A tryptophan on a glycine-rich loop marked one edge of the binding site on this target, a bacterial CENP-V/GFA domain-containing protein. Elsewhere the site offered methionines, a tyrosine and a polar loop bearing arginines and asparagines.

The target sequence: MNWNTTCHCGAVSVRLAKAPEEIAECNCSLCFSHGILWSYMSPRDVVIEGATRTYNRADRENPNSDLHFCATCGCTTHWSATAGLIERMGGEVDMMGVNMRLFDPAQLSGLKLSFPDGRGWSGEGPWGYAREHEVMR

The starting design, a 64-residue minibinder: SDEMQDALLKRMFKIAKGFNEKHKKEAIKLIAANDGDEFSDKTIDKIDKQFEELVADYEEEKRQ

The binder met the target with three helices and the loop joining the second to the third, and its third helix lay against that tryptophan, Trp121. Structures and outcomes alike were computed rather than measured, with each change judged by how a structure predictor scored the interface. Each mutant was built on the best design so far, called the baseline, and compared with it. Substitutions always refer to the binder.

## Mutant 1: K42R and K46Y

K42R and K46Y, both in the third helix, were together predicted to be helpful, and the mutant became the baseline. Lys42 had formed a salt bridge with the target's Glu124, whereas arginine hydrogen-bonded to the backbone of Ser122 and lay against Gly123. Tyr46 gave up lysine's hydrogen bond to the target's Gly125 backbone but touched Trp127 as well as Trp121. An aromatic ring plausibly suited these tryptophans, though neither substitution was tested alone.

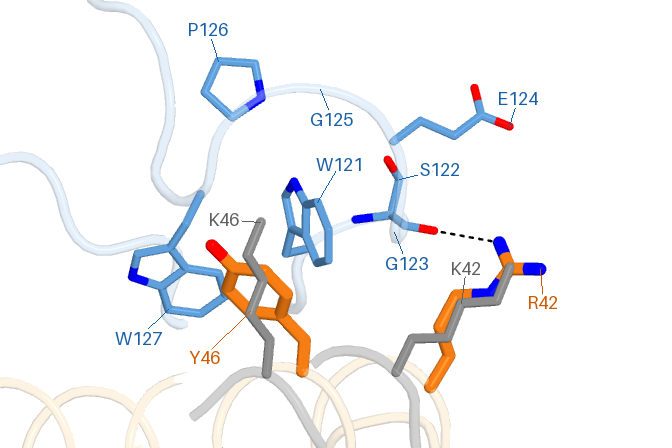
K42R and K46Y beside the target loop from Trp121 to Trp127, with old side chains in gray, new ones in orange and target residues in blue. Throughout, dashed lines are the polar contacts of just the one model drawn; some don't hold up in repeat predictions, and the text doesn't count them.

## Mutant 2: K17L and K25H

The predicted effect of K17L with K25H was negative, so the baseline stood. In the first helix, Leu17 settled against the target's Met89, which lysine had only grazed. In the second, His25 lost the salt bridge to the target's Glu21 and found no steady partner. Histidine is shorter than lysine and mostly uncharged, which may explain the decline, although the binder's Asp6 also lost its bridge to Arg88.

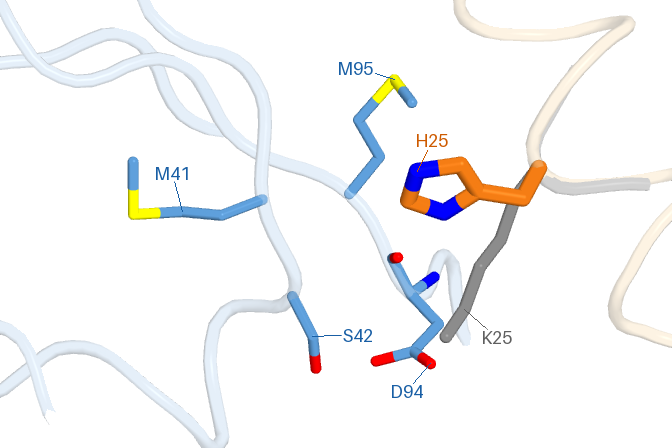
K25H, with the old binder laid onto the new pose, and target residues Met41, Ser42, Asp94 and Met95.

## Mutant 3: L9Y and D35T

With L9Y and D35T, the design was predicted to bind far worse and was dropped. Leu9 in the first helix and Asp35 in the second had both rested on the target's Asn64. Tyr9 hardly reached it, and Thr35 left it, making a backbone hydrogen bond to the target's Arg57. The binder's Phe13 also slipped off Met95. Either the bulky tyrosine or the branched threonine could have disturbed the fit.

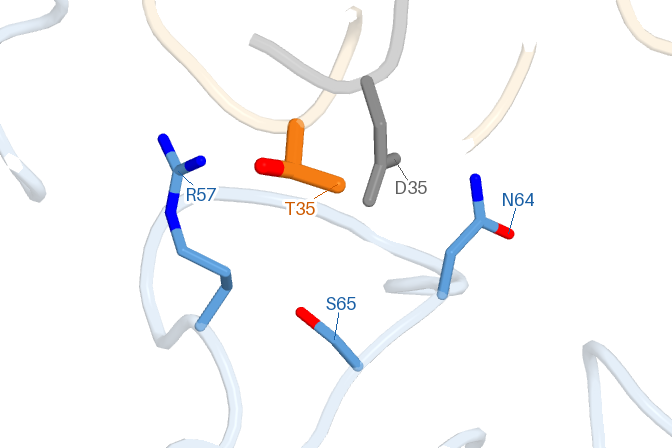
D35T near the target's Arg57, Asn64 and Ser65.

## Mutant 4: D2Q and D35L

Combining D2Q with D35L gave a design that was superior by the score, and both were carried forward. In the first helix, Gln2 traded a salt bridge with the target's Arg60 for a hydrogen bond to the Asn62 backbone, also removing a negative charge near Glu61. Leu35 held the target's Asn64 through its own backbone while its side chain reached Trp79 and Leu85. Those nonpolar neighbors probably suited leucine better than a charged aspartate.

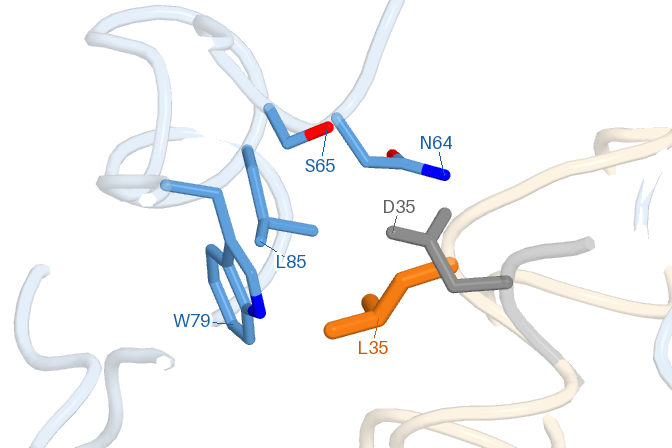
D35L among target residues Asn64, Ser65, Trp79 and Leu85.

## Mutant 5: F39V

F39V, in the binder's loop, had a positive predicted effect and joined the baseline. Phenylalanine had stretched across the target's Gly118, Arg119 and Gly120, while valine touched only Gly118. The pose shifted, and the binder's Asp37 moved against the target's Arg57 and Arg60 as its neighbor Gly36 lost backbone hydrogen bonds to them. The smaller side chain may have let the loop sit more comfortably.

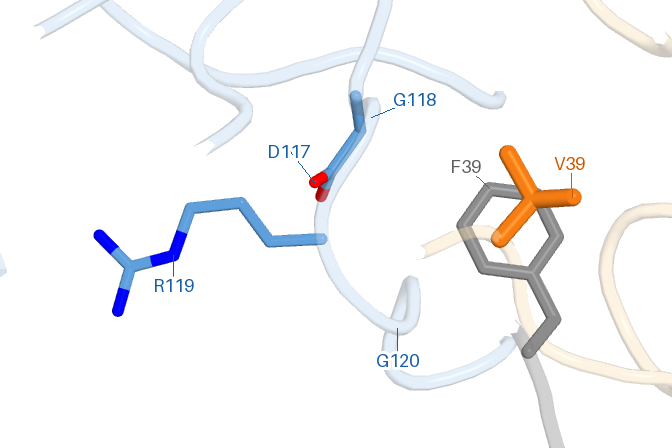
F39V alongside the target segment from Asp117 to Gly120.

## Mutant 6: K25H and V39S

K25H paired with V39S was predicted to be harmful, and neither was kept. His25 only brushed the target's Glu21 and Glu22, losing lysine's salt bridge to the former, and Ser39 retained little of valine's contact with Gly118. Both losses could have mattered, though a second decline with His25 suggested a role for the positive charge.

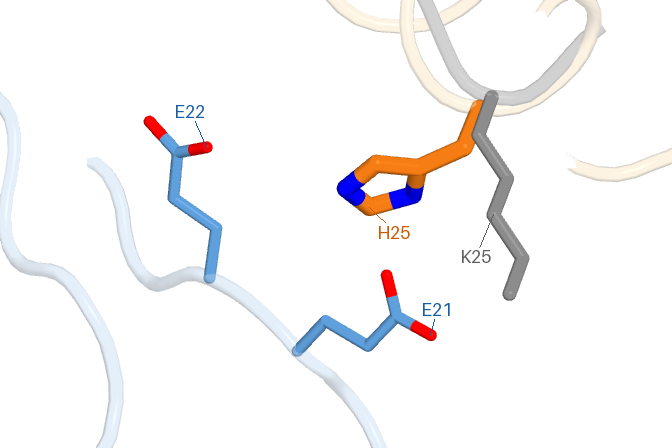
K25H opposite the target's Glu21 and Glu22.

## Mutant 7: I28V

I28V, in the second helix, left the score about where it was, and the baseline kept isoleucine. Valine is one carbon smaller, yet it still reached the target's Tyr40 and Met95. That nonpolar contact apparently did not depend on the extra carbon.

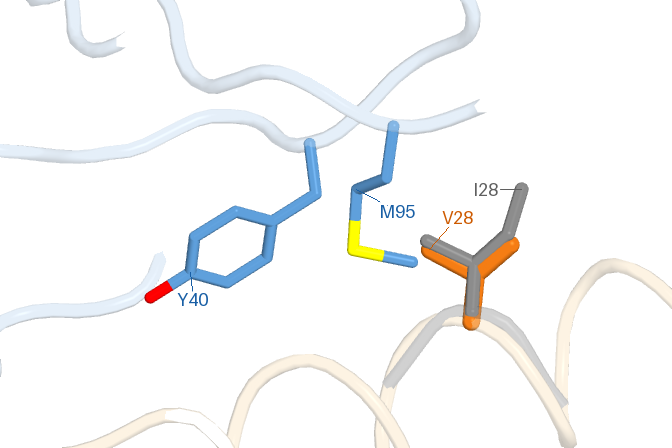
I28V with target residues Tyr40 and Met95.

## Mutant 8: I31F

I31F was predicted to be harmless, with no clear gain, and was not adopted. From the second helix, phenylalanine leaned on the target's Met95 as isoleucine had. A flexible methionine can adapt to different nonpolar shapes, which may explain the tolerance. New contacts elsewhere, including the binder's Leu35 against Met95, brought no evident benefit.

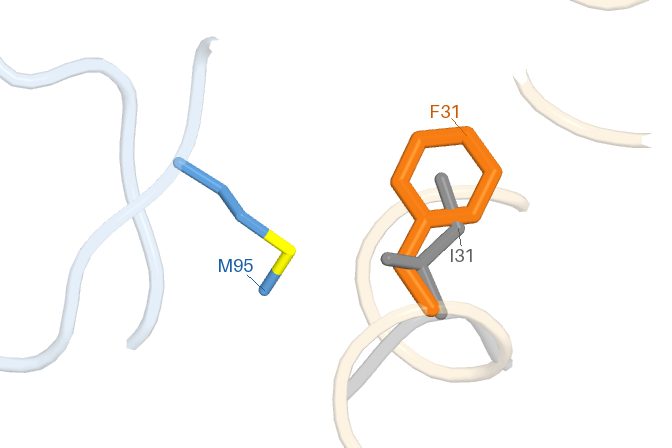
I31F next to the target's Met95.

## Mutant 9: I28L and L35N

The mutant carrying I28L and L35N was inferior by the score and was set aside. Leu28 kept the contacts with the target's Tyr40 and Met95 and added Met41. Asn35 hydrogen-bonded to the target's Asn64 but no longer covered Trp79 or Leu85. That lost nonpolar contact seemed the likelier cause, though the pairing left room for doubt.

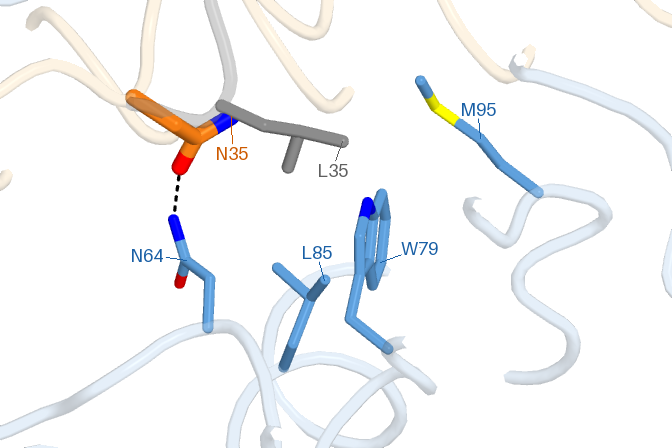
L35N amid the target's Asn64, Trp79, Leu85 and Met95.

## Mutant 10: Q2E and E38N

Q2E and E38N together had a negative predicted effect, leaving the baseline unchanged. In the binder's loop, Glu38 had rested against the target's Cys28, hydrogen-bonded to Ser29 and formed a salt bridge with Arg57. The shorter, neutral asparagine kept only a glancing contact with Arg57. Meanwhile, Glu2 lost the hydrogen bonds to the target's Asn62 and brought a like charge near Glu61, so either substitution could have contributed.

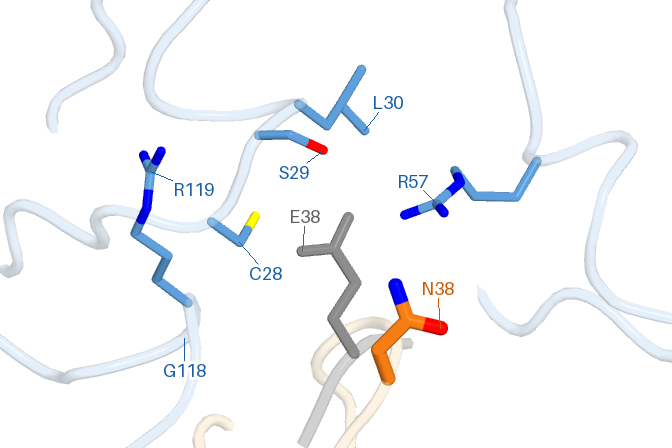
E38N with target residues including Cys28, Ser29 and Arg57.

## Mutant 11: L9F and T43I

L9F with T43I was far inferior by the score and was discarded. In the baseline, Leu9 lay against the target's Met89, and Thr43, in the third helix, against Trp127. The mutant could not be placed reliably on the target, so its contacts offered no explanation. Like Mutant 3, it put an aromatic ring at position 9, hinting at limited room there.

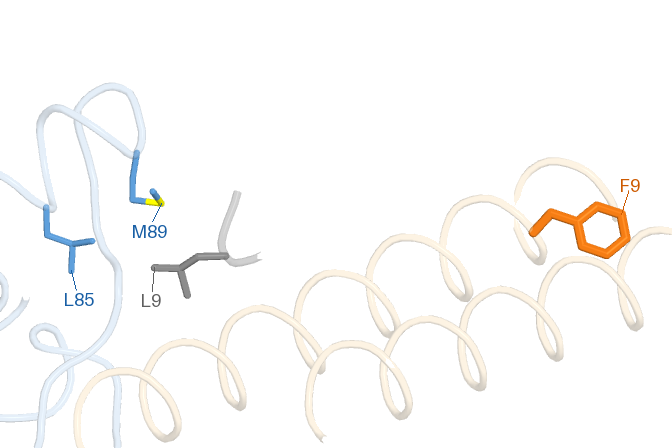
L9F, with the mutant laid onto the earlier design's pose, near the target's Leu85 and Met89.

## Mutant 12: R42K and T43P

After R42K and T43P, the design was predicted to bind worse, and the baseline held. Lys42 touched only the target's Gly123, losing arginine's hydrogen bonds to the Trp121 and Ser122 backbone. Pro43 met the target's Trp121 in place of Trp127. Proline lacks an amide hydrogen and constrains the backbone, so it may have altered how the third helix met this loop.

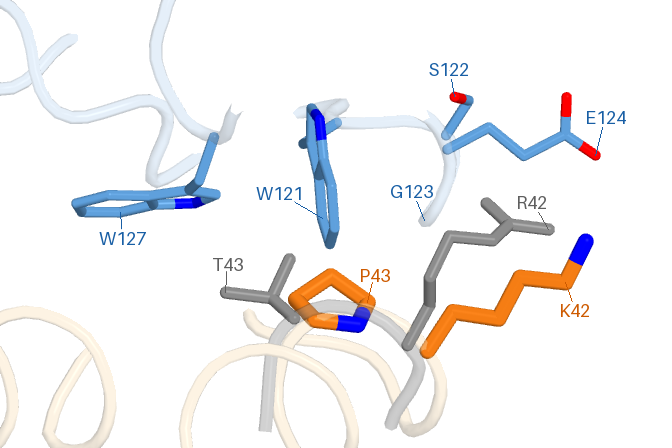
R42K and T43P beside target residues Trp121 to Glu124 and Trp127.

## Mutant 13: K29H and A33R

The predicted effect of K29H with A33R, both in the second helix, was neutral, and neither was retained. His29 replaced a salt bridge to the target's Glu22 with a hydrogen bond, while removing a positive charge near Lys112. Those changes may have offset each other. Arg33 lay against the target's Trp127, as alanine had.

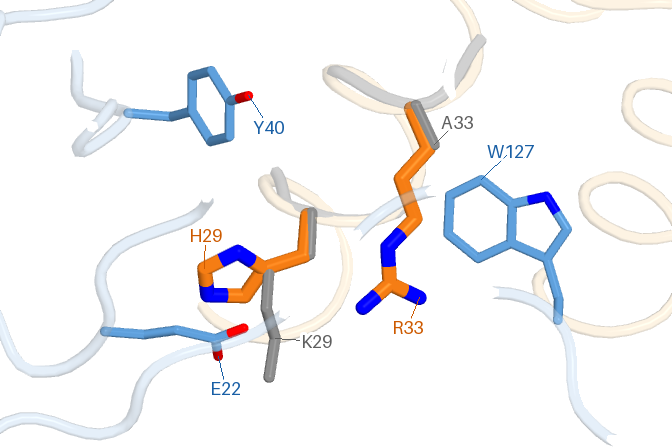
K29H and A33R with the target's Glu22, Tyr40 and Trp127.

## Mutant 14: Q5K

Q5K scored about level with the baseline, which stayed in place. Glutamine and lysine alike only skimmed the target's Asn64 from the first helix. At the fringe of the interface, the added charge presumably had little to act on.

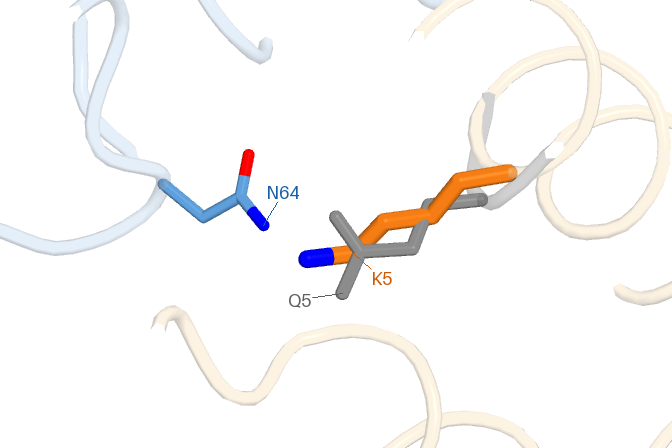
Q5K near the target's Asn64.

## Mutant 15: R42Q

R42Q was predicted to be harmless but no improvement, so arginine stayed. Glutamine still lay along the target's Trp121, Ser122 and Gly123, without arginine's hydrogen bonds. The binder's Ser40 and Thr43 gained hydrogen bonds to the Trp121 backbone and to Trp127, respectively, perhaps making up the difference.

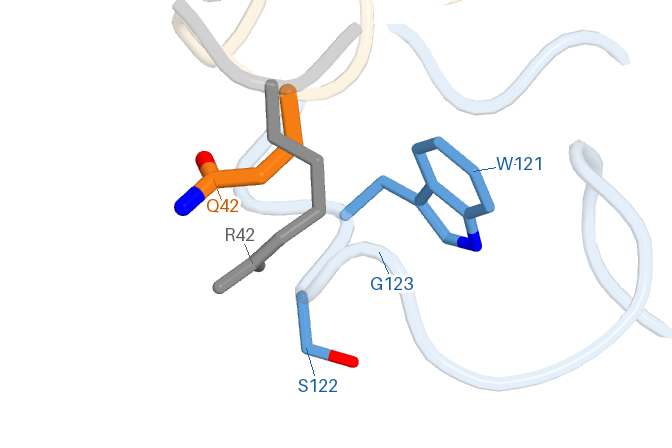
R42Q along target residues Trp121, Ser122 and Gly123.

## Mutant 16: A32I and Y46V

Together, A32I and Y46V were predicted to be harmful and were not carried forward. Val46 touched the target's Gly123 but lost both tryptophans. In the second helix, Ile32 reached beyond the target's Tyr40 to Met95 and Trp127, while the binder's Lys29 lost its salt bridge and Leu35 came away from Leu85. Crowding at position 32, the missing ring at 46, or both could have been responsible.

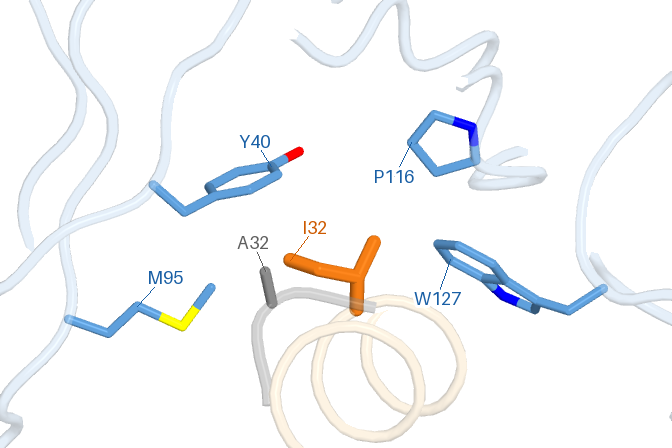
A32I among the target's Tyr40, Met95, Pro116 and Trp127.

## Mutant 17: L35D

L35D, which restored the starting residue, was inferior by the score, and leucine remained. Aspartate hydrogen-bonded to the target's Asn64 but gave up Trp79 and Leu85, much as asparagine had. This single substitution isolated position 35, supporting the inference that covering the nonpolar patch was worth more than offering a polar side chain to Asn64.

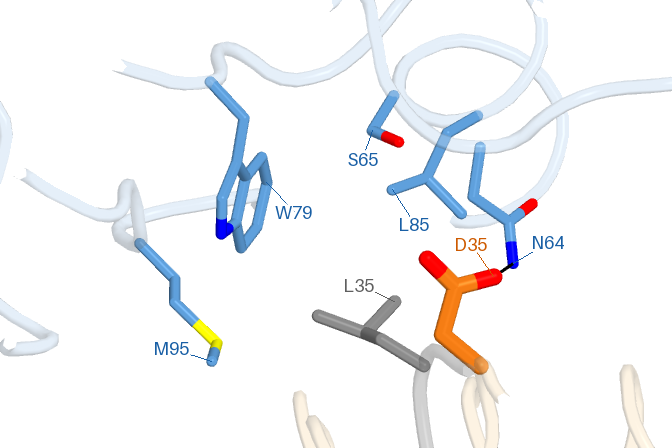
L35D with target residues Asn64, Ser65, Trp79, Leu85 and Met95.

## Mutant 18: R42L

With R42L, the design was predicted to bind about as well as the baseline, which was kept. Leucine cannot make side-chain hydrogen bonds, but it still rested on the target's Trp121 and Gly123. Neither arginine's charge nor its hydrogen bonds appeared essential here.

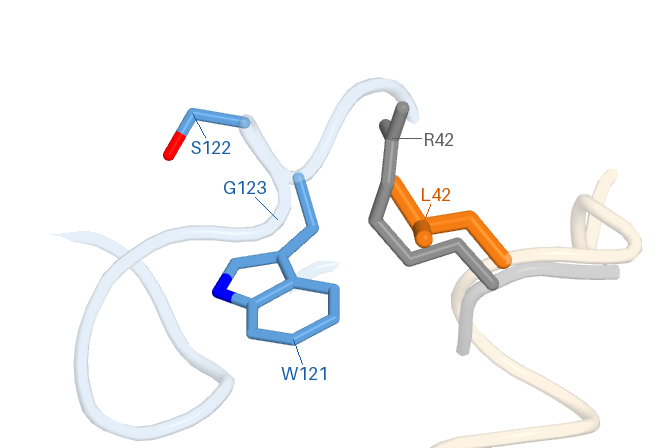
R42L beside the target's Trp121, Ser122 and Gly123.

## Mutant 19: N34D and R42K

N34D with R42K made little difference to the score, and the baseline stood. Position 34, in the second helix, had no lasting target contact with either residue. Lys42 followed the target loop from Trp121 to Gly123 and hydrogen-bonded to the Ser122 backbone. This tolerance of lysine pointed, indirectly, to proline as the problem in Mutant 12 and tyrosine as the benefit in Mutant 1.

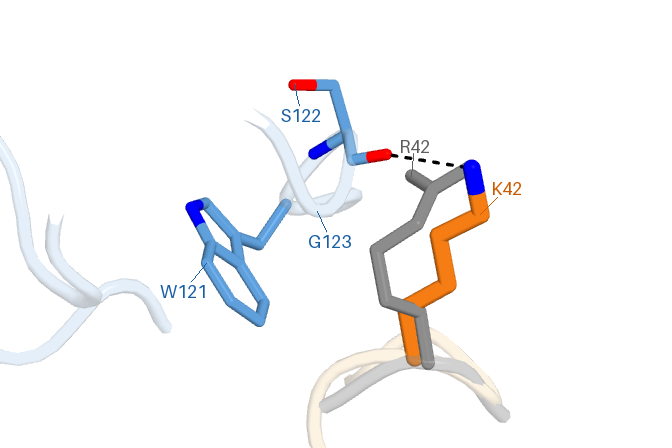
R42K next to target residues Trp121, Ser122 and Gly123.

## What the target wanted

The best design overall was Mutant 5, which carried D2Q, D35L, F39V, K42R and K46Y. It was far superior to the start by the score, and its interface was predicted with confidence.

Its sequence: SQEMQDALLKRMFKIAKGFNEKHKKEAIKLIAANLGDEVSDRTIDYIDKQFEELVADYEEEKRQ

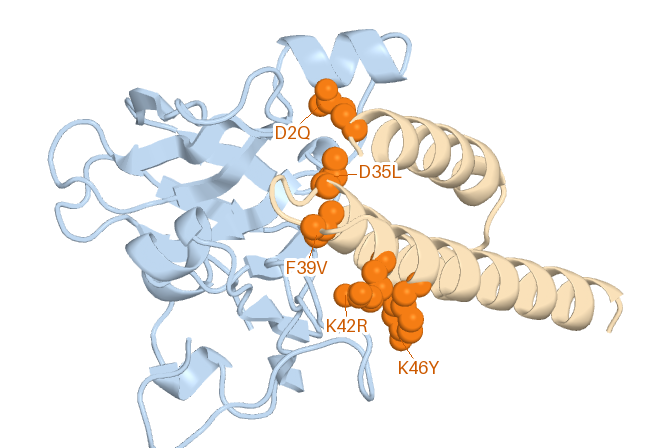
The whole final complex, with the target in pale blue, the binder in pale orange and side chains that differ from the start as orange spheres.

The predictions favored a nonpolar face supported by well-placed polar groups. The clearest preferences were for leucine at binder position 35, against the target's Trp79 and Leu85, and for compact valine over phenylalanine at position 39. The binder's Leu9 and Phe13 covered the target's Met89, while its Ile28, Ile31 and Ala32 covered the patch formed by Tyr40 and Met95. Valine at 28 and phenylalanine at 31 each served about as well.

Paired substitutions gave less certain support to an aromatic residue at binder position 46 for the target's Trp121 and Trp127, lysine at 25 for Glu21, glutamate at 38 for Ser29 and Arg57, and neutral glutamine at 2 for Asn62. Position 42 accepted charged, polar and nonpolar side chains, and positions 5, 29, 33 and 34 tolerated the substitutions tried.

The predictions argued most directly against aspartate at binder position 35, and probably against other small polar residues there. Aromatic rings at 9, histidine at 25, isoleucine at 32, serine at 39 and proline at 43 also looked worth avoiding, although each was only seen alongside a second substitution.